Engineer: Which surface of the target does the binder cover?

Analyst: The target is a plasmid stabilization system protein from Archaeoglobaceae. The antibody Fv covers a hydrophobic loop, neighboring strands rich in lysine and tyrosine, and a short stretch carrying both acidic and basic side chains. Every complex here is a model, and every binding outcome a prediction rather than a measurement.

Engineer: The target sequence is: MNEVLLHKRVVKFLDKLDKRRKESILKVLKSLENFPLIRADIKKIGNRTYRMRTGDLRIIFDYIKDEDKIFVKLVDFRGKVYKKM

The starting Fv is: VH: DVQLQESGPSLVKPSQTLSLTCSVTGDSIKRGYWSWIRKFPGNRLEYMGYVNYSGSTNYNPSLKSRISITRDTSKNQYYLDLNSVTTEDTATYYCANLLKGYWGQGTLVTVSA VL: DIVLTQSPATLSVTPGNSVSLSCRASQSVTWRLHWYQQKSHESPRLLIKFMDDLDSGIPSRFSGSGSGTDFTLSINSVETEDFGMYFCQQFVEGAFTFGGGTKLEIK

How do they meet?

Analyst: Numbering runs sequentially along each chain, with H: for heavy, L: for light and no prefix for the target. The loop residues P36 and L37 nestle among H:Y33, H:L99, L:F50, L:F91 and L:F96. L:W31 spreads over F35, P36, I42, K43, K44 and Y50. Salt bridges join H:K100 to D68, L:D52 to K44 and L:E93 to R39.

Engineer: The first round is H:Y33L/L:V92S, in CDR-H1 and CDR-L3. What happens?

Analyst: The pair is predicted to improve binding and becomes the incumbent, the best design so far. Leucine rests against L37 as tyrosine does, while L:92 has no lasting target contact as valine or serine. The contacts don't explain the gain, and this round can't assign it to either mutation.

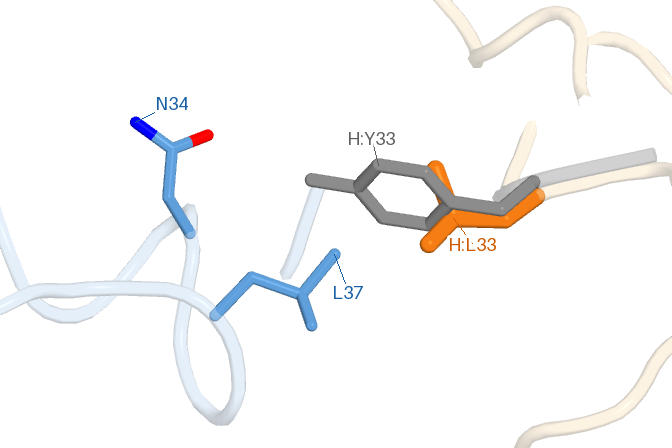
H:Y33L near N34 and L37, with the old side chain gray, the new one orange and target residues blue. Throughout, dashed lines are the polar contacts of just the one model drawn; a bond that most other predictions lack is treated as absent in the text.

Engineer: What about H:Y53N/L:F50L, in CDR-H2 and CDR-L2?

Analyst: Computed binding is about level, so the incumbent stays. Asparagine gives up the tyrosine's hydrogen bond to N34 and only grazes M1. Leucine keeps P36 and Y63, trading packing against K44 and K65 for a backbone hydrogen bond to K44, and L:D52 gains one to N47. These new bonds may offset the lost packing.

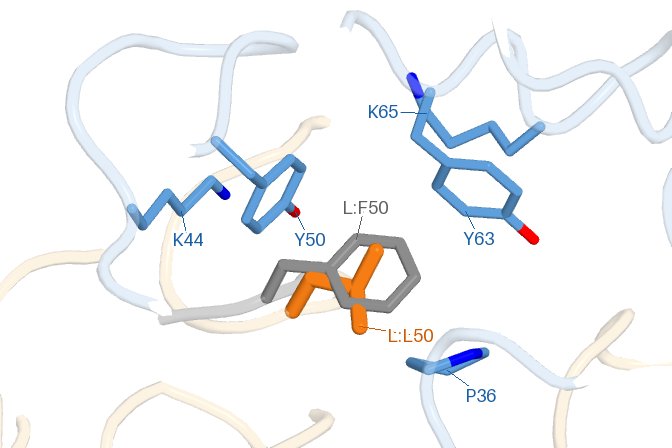
L:F50L among P36, K44, Y50, Y63 and K65.

Engineer: And H:Y53Q/H:L99D, in CDR-H2 and CDR-H3?

Analyst: That is predicted to destabilize the complex severely and is dropped. The variant has no reliable placement, so its contacts are unknown. In the incumbent, H:Y53 meets M1 and N34, and H:L99 lies against P36. Putting a carboxylate on a hydrophobic loop is the likelier problem, though neither mutation is isolated.

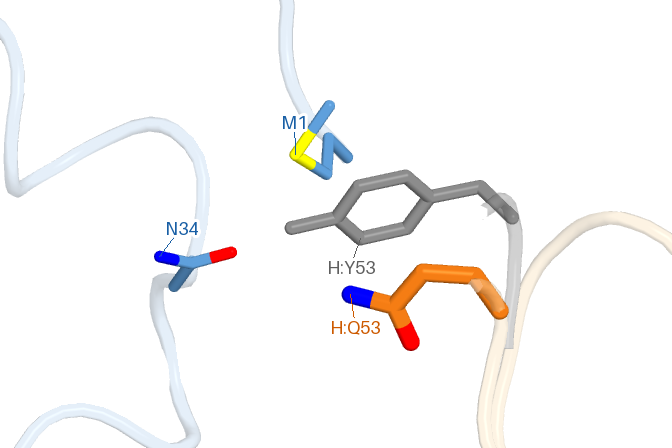
H:Y53Q beside M1 and N34.

Engineer: How does H:G32N/L:A95R fare, in CDR-H1 and CDR-L3?

Analyst: It is expected to enhance affinity, and both mutations join the incumbent. Glycine at H:32 only brushes M1, whereas asparagine also just reaches D68. L:95 has no persistent contact either way. Meanwhile L:R32 loses its hydrogen bonds to the P36 and I38 backbone, L:F50 leaves K44, and L:D55 approaches the like-charged D66. These shifts offer no clear reason for the gain.

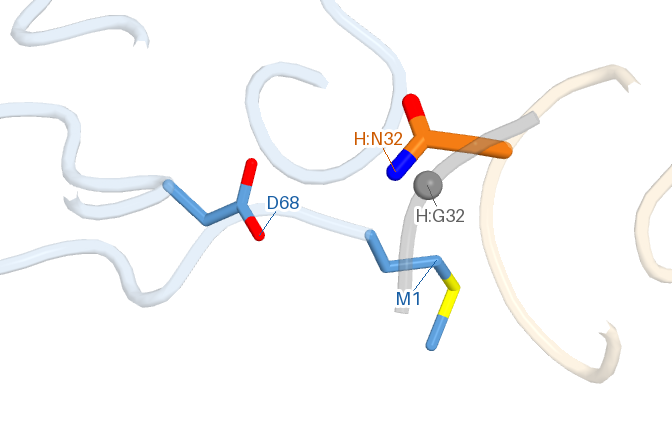
H:G32N with M1 and D68.

Engineer: What does reverting with H:L33Y/L:S92V do?

Analyst: Predicted binding is essentially unchanged, and the incumbent holds. Tyrosine takes over the L37 contact, and L:92 still has no steady partner. H:R31 gains packing and a salt bridge with D68, H:N32 hydrogen-bonds to D68, and L:D55 moves away from D66, while L:F50 loses P36. The changes look mostly favorable but bring no net benefit.

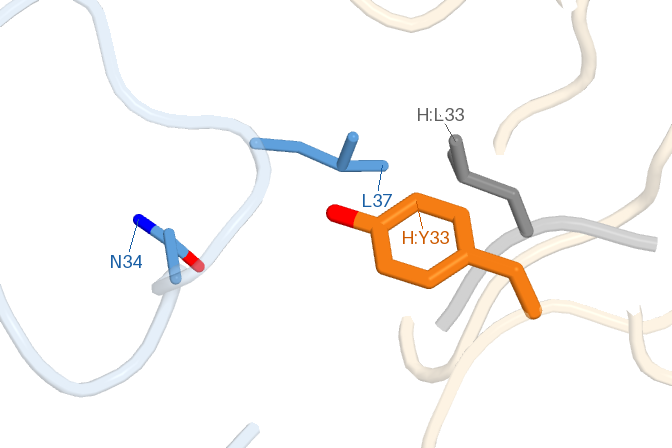
H:L33Y next to N34 and L37.

Engineer: Next is L:D52F/L:F91Q, in CDR-L2 and CDR-L3.

Analyst: Computed binding goes down sharply, so neither is kept. In the incumbent, L:D52 pairs with K44 and makes a backbone hydrogen bond to N47, while L:F91 covers P36. The variant cannot be positioned with confidence. It removes a complementary charge and makes a hydrophobic contact polar, and either could contribute.

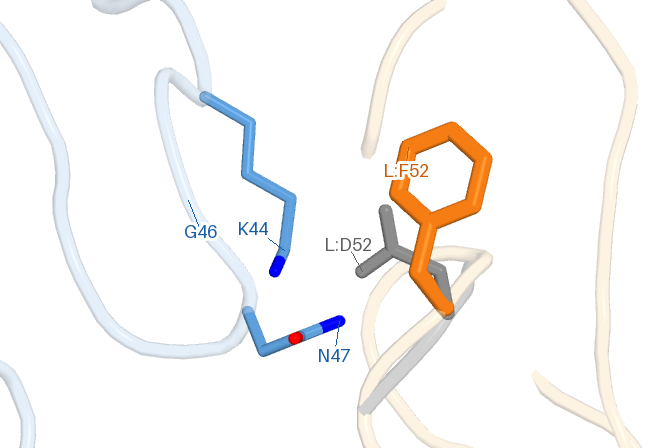
L:D52F with K44, G46 and N47, the variant laid onto the earlier design's pose.

Engineer: What about H:K100R alone, in CDR-H3?

Analyst: It is predicted to bind more weakly and is set aside. Arginine keeps the D68 salt bridge and the packing against K65, but exchanges lysine's backbone hydrogen bond with K65 for packing and a hydrogen bond to the backbone of D66. Other contacts appear, including an H:R31 salt bridge to D68. The bulkier guanidinium may fit less well, but the contacts don't account for the decline.

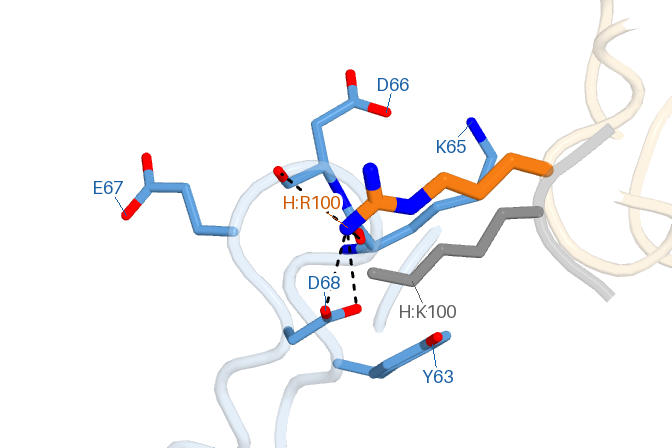
H:K100R near Y63, K65, D66, E67 and D68.

Engineer: And H:L33Y by itself?

Analyst: This mutation is predicted to stabilize the complex, giving a new incumbent. Tyrosine replaces leucine against L37. Again H:R31 and H:N32 engage D68, L:D55 leaves D66 and L:F50 loses P36, so the ring may help arrange CDR-H1 toward D68. The only difference from the double reversion is L:S92, which suggests that serine is preferred to valine there, by some indirect route.

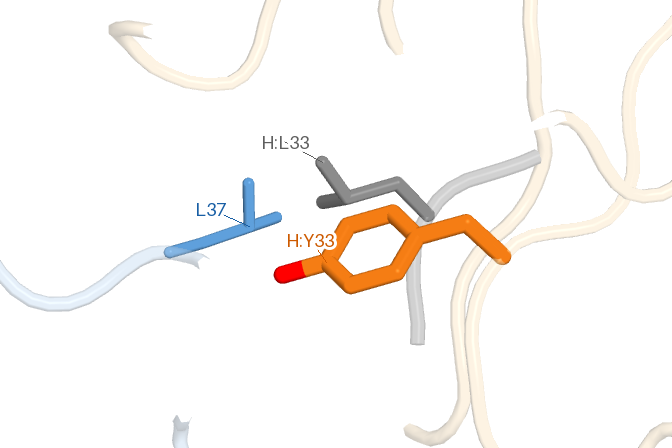
H:L33Y against L37.

Engineer: How about L:R32Y/L:G94S, in CDR-L1 and CDR-L3?

Analyst: The pair is expected to reduce affinity greatly and isn't carried forward. In the incumbent, L:R32 again hydrogen-bonds to the backbone of P36 and I38, and L:G94 skims L37. Tyrosine cannot mimic arginine's spread of hydrogen-bond donors, and serine may restrict a turn that glycine allows. With no trustworthy pose for the variant, both remain conjectures.

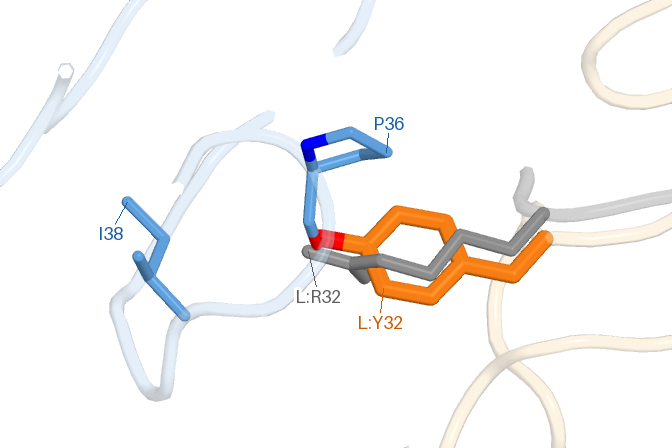
L:R32Y beside P36 and I38.

Engineer: What does H:Y53F do?

Analyst: It leaves computed binding about where it is, and tyrosine stays. Both rings lie against M1. The tyrosine has no hydrogen bond to N34 in this incumbent, so its hydroxyl apparently has little to contribute.

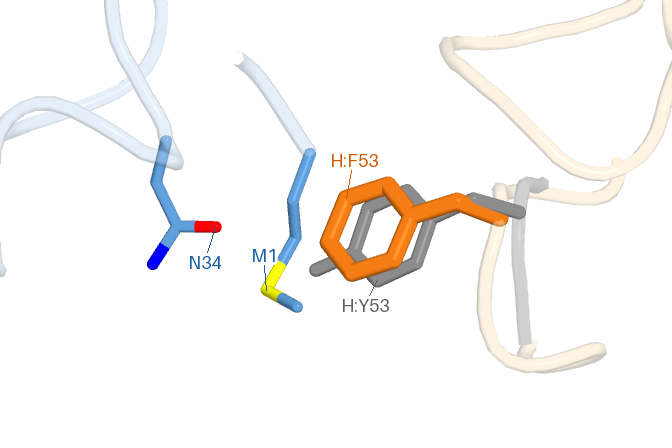
H:Y53F with M1 and N34.

Engineer: And H:D27N, in CDR-H1?

Analyst: It is predicted to impair binding badly, so aspartate remains. H:D27 sits close to the like-charged D68, and asparagine has no steady target contact. That might seem a relief, but H:R31 and H:N32 both lose their hold on D68, even as L:F50 regains P36. The aspartate may organize the loop, in which case its value outweighs the repulsion.

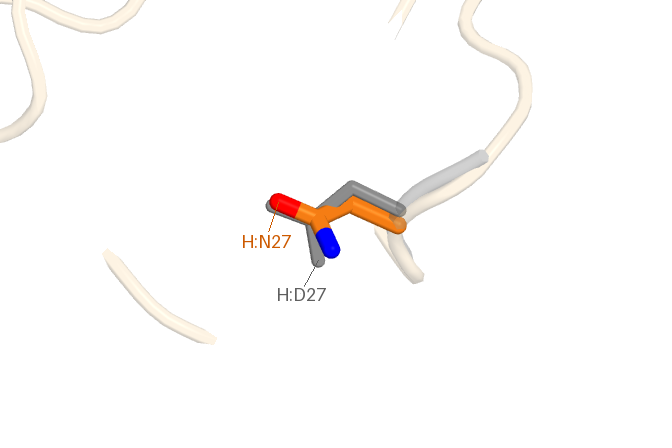
H:D27N, with the old binder laid onto the new pose and no target residue close enough to draw.

Engineer: What about the framework mutation L:K49R?

Analyst: The variant is predicted to bind far more weakly and is discarded. Lysine lies along K65, plausibly through the hydrocarbon parts of both side chains. Arginine keeps that packing but brings its positive charge close to that of K65. Repulsion is the likely cost, even though the mutation conserves charge.

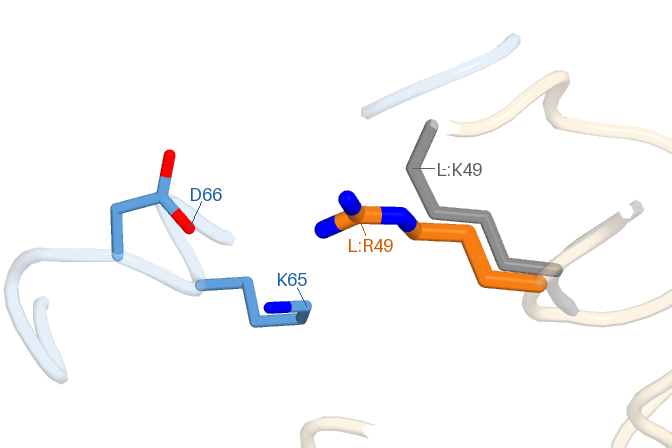
L:K49R near K65 and D66.

Engineer: How does L:D52S/L:G94D turn out?

Analyst: No real change in affinity is expected, and the incumbent stands. Serine loses the salt bridge and hardly reaches K44, while aspartate at L:94 skims L37 as glycine does. Unless the mutations offset each other, that salt bridge is dispensable and L:94 can accept a side chain. This shifts suspicion in the earlier pairs toward L:R32Y, and toward L:F91Q or the bulk of L:D52F.

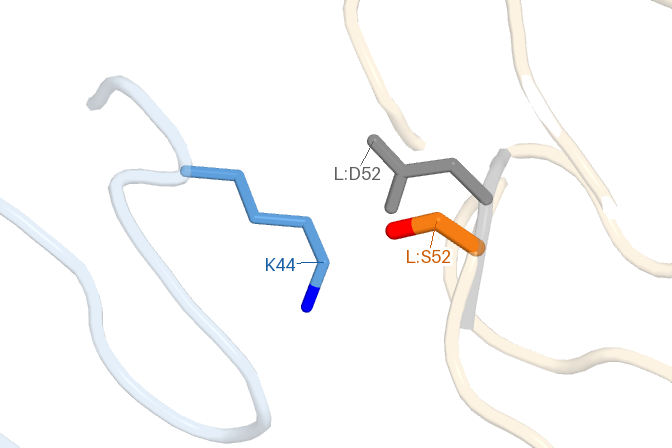
L:D52S beside K44.

Engineer: What happens with H:Y53M?

Analyst: Computed binding goes down, and tyrosine is retained. Methionine leaves M1 and makes only glancing contact with L37. H:R31 also loses its packing and salt bridge with D68, and H:D27 moves away from that residue. Since asparagine is tolerated here alongside L:F50L, the cost may lie in this wider shift rather than in losing the ring itself.

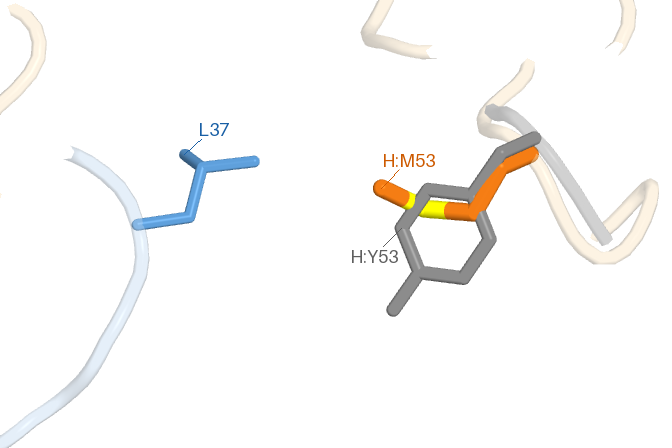
H:Y53M near L37, with the old binder laid onto the new pose.

Engineer: And H:Y33K?

Analyst: Lysine is predicted to destabilize the complex, so the incumbent is unchanged. It still lies against L37, as tyrosine and leucine do. Placing a charged group beside that hydrophobic side chain probably carries a desolvation cost that the uncharged residues avoid.

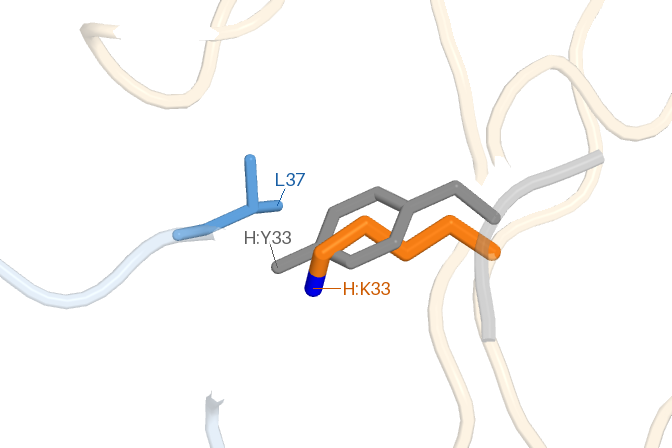
H:Y33K against L37.

Engineer: What about H:D27W/L:F50Q?

Analyst: Together they are expected to reduce affinity steeply, and neither is adopted. Tryptophan rests against D68, replacing the like-charge approach. Glutamine gives up phenylalanine's packing against K44, Y63 and K65, making only a backbone hydrogen bond to K44. Losing H:D27 is costly in the earlier single mutation, and stripping this hydrophobic cover may also hurt, but their shares can't be separated.

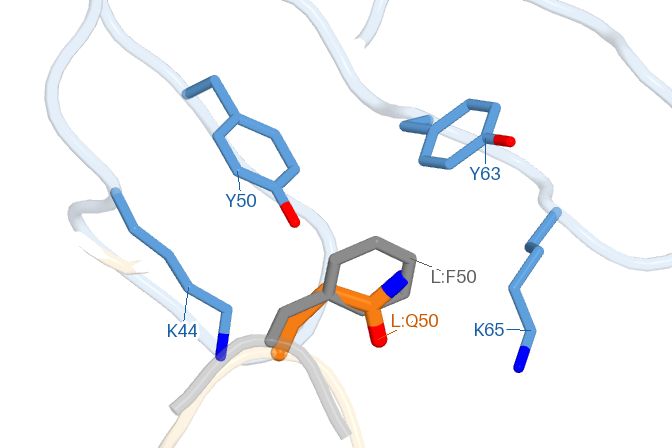
L:F50Q among K44, Y50, Y63 and K65.

Engineer: Which design is best overall?

Analyst: The incumbent from round eight, which differs from the start by H:G32N/L:V92S/L:A95R, with H:Y33 restored. It is predicted to bind far more tightly than the starting Fv, though its modeled interface is only moderately confident.

Its sequence is: VH: DVQLQESGPSLVKPSQTLSLTCSVTGDSIKRNYWSWIRKFPGNRLEYMGYVNYSGSTNYNPSLKSRISITRDTSKNQYYLDLNSVTTEDTATYYCANLLKGYWGQGTLVTVSA VL: DIVLTQSPATLSVTPGNSVSLSCRASQSVTWRLHWYQQKSHESPRLLIKFMDDLDSGIPSRFSGSGSGTDFTLSINSVETEDFGMYFCQQFSEGRFTFGGGTKLEIK

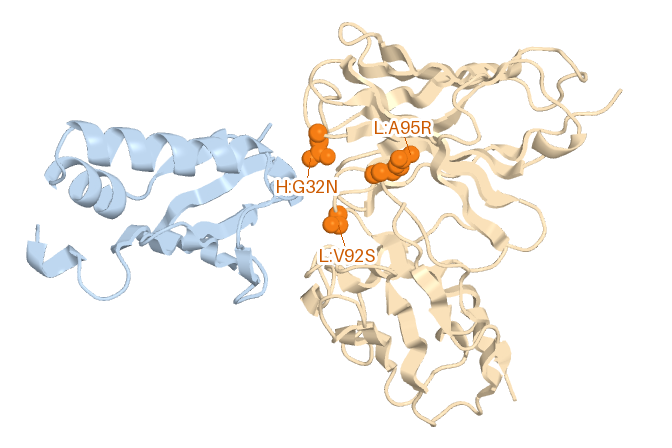
The whole final complex, with the target pale blue, the binder pale orange and side chains that differ from the start as orange spheres.

Engineer: So what does this target want from a binder?

Analyst: The predictions favor uncharged, hydrophobic cover for P36 and L37, from H:Y33, H:L99 and L:F91, with L:R32 donating hydrogen bonds to the loop's backbone. L:W31 spans the adjoining strand, though no round varies it, and a hydrophobic side chain at L:50 lies over Y63. Around D68 they favor positive and polar partners, H:R31, H:N32 and H:K100, apparently supported by H:D27. Lysine is preferred to arginine at both H:100 and L:49.

L:S92 appears to help without a steady target contact, while L:R95 comes only in a pair with H:N32, so its own value is unknown. There is some latitude at L:52 and L:94, and tyrosine or phenylalanine serves at H:53. The things to avoid are charge at H:33 and probably H:99, methionine at H:53, arginine crowding K65, and removing H:D27 merely because it looks repulsive.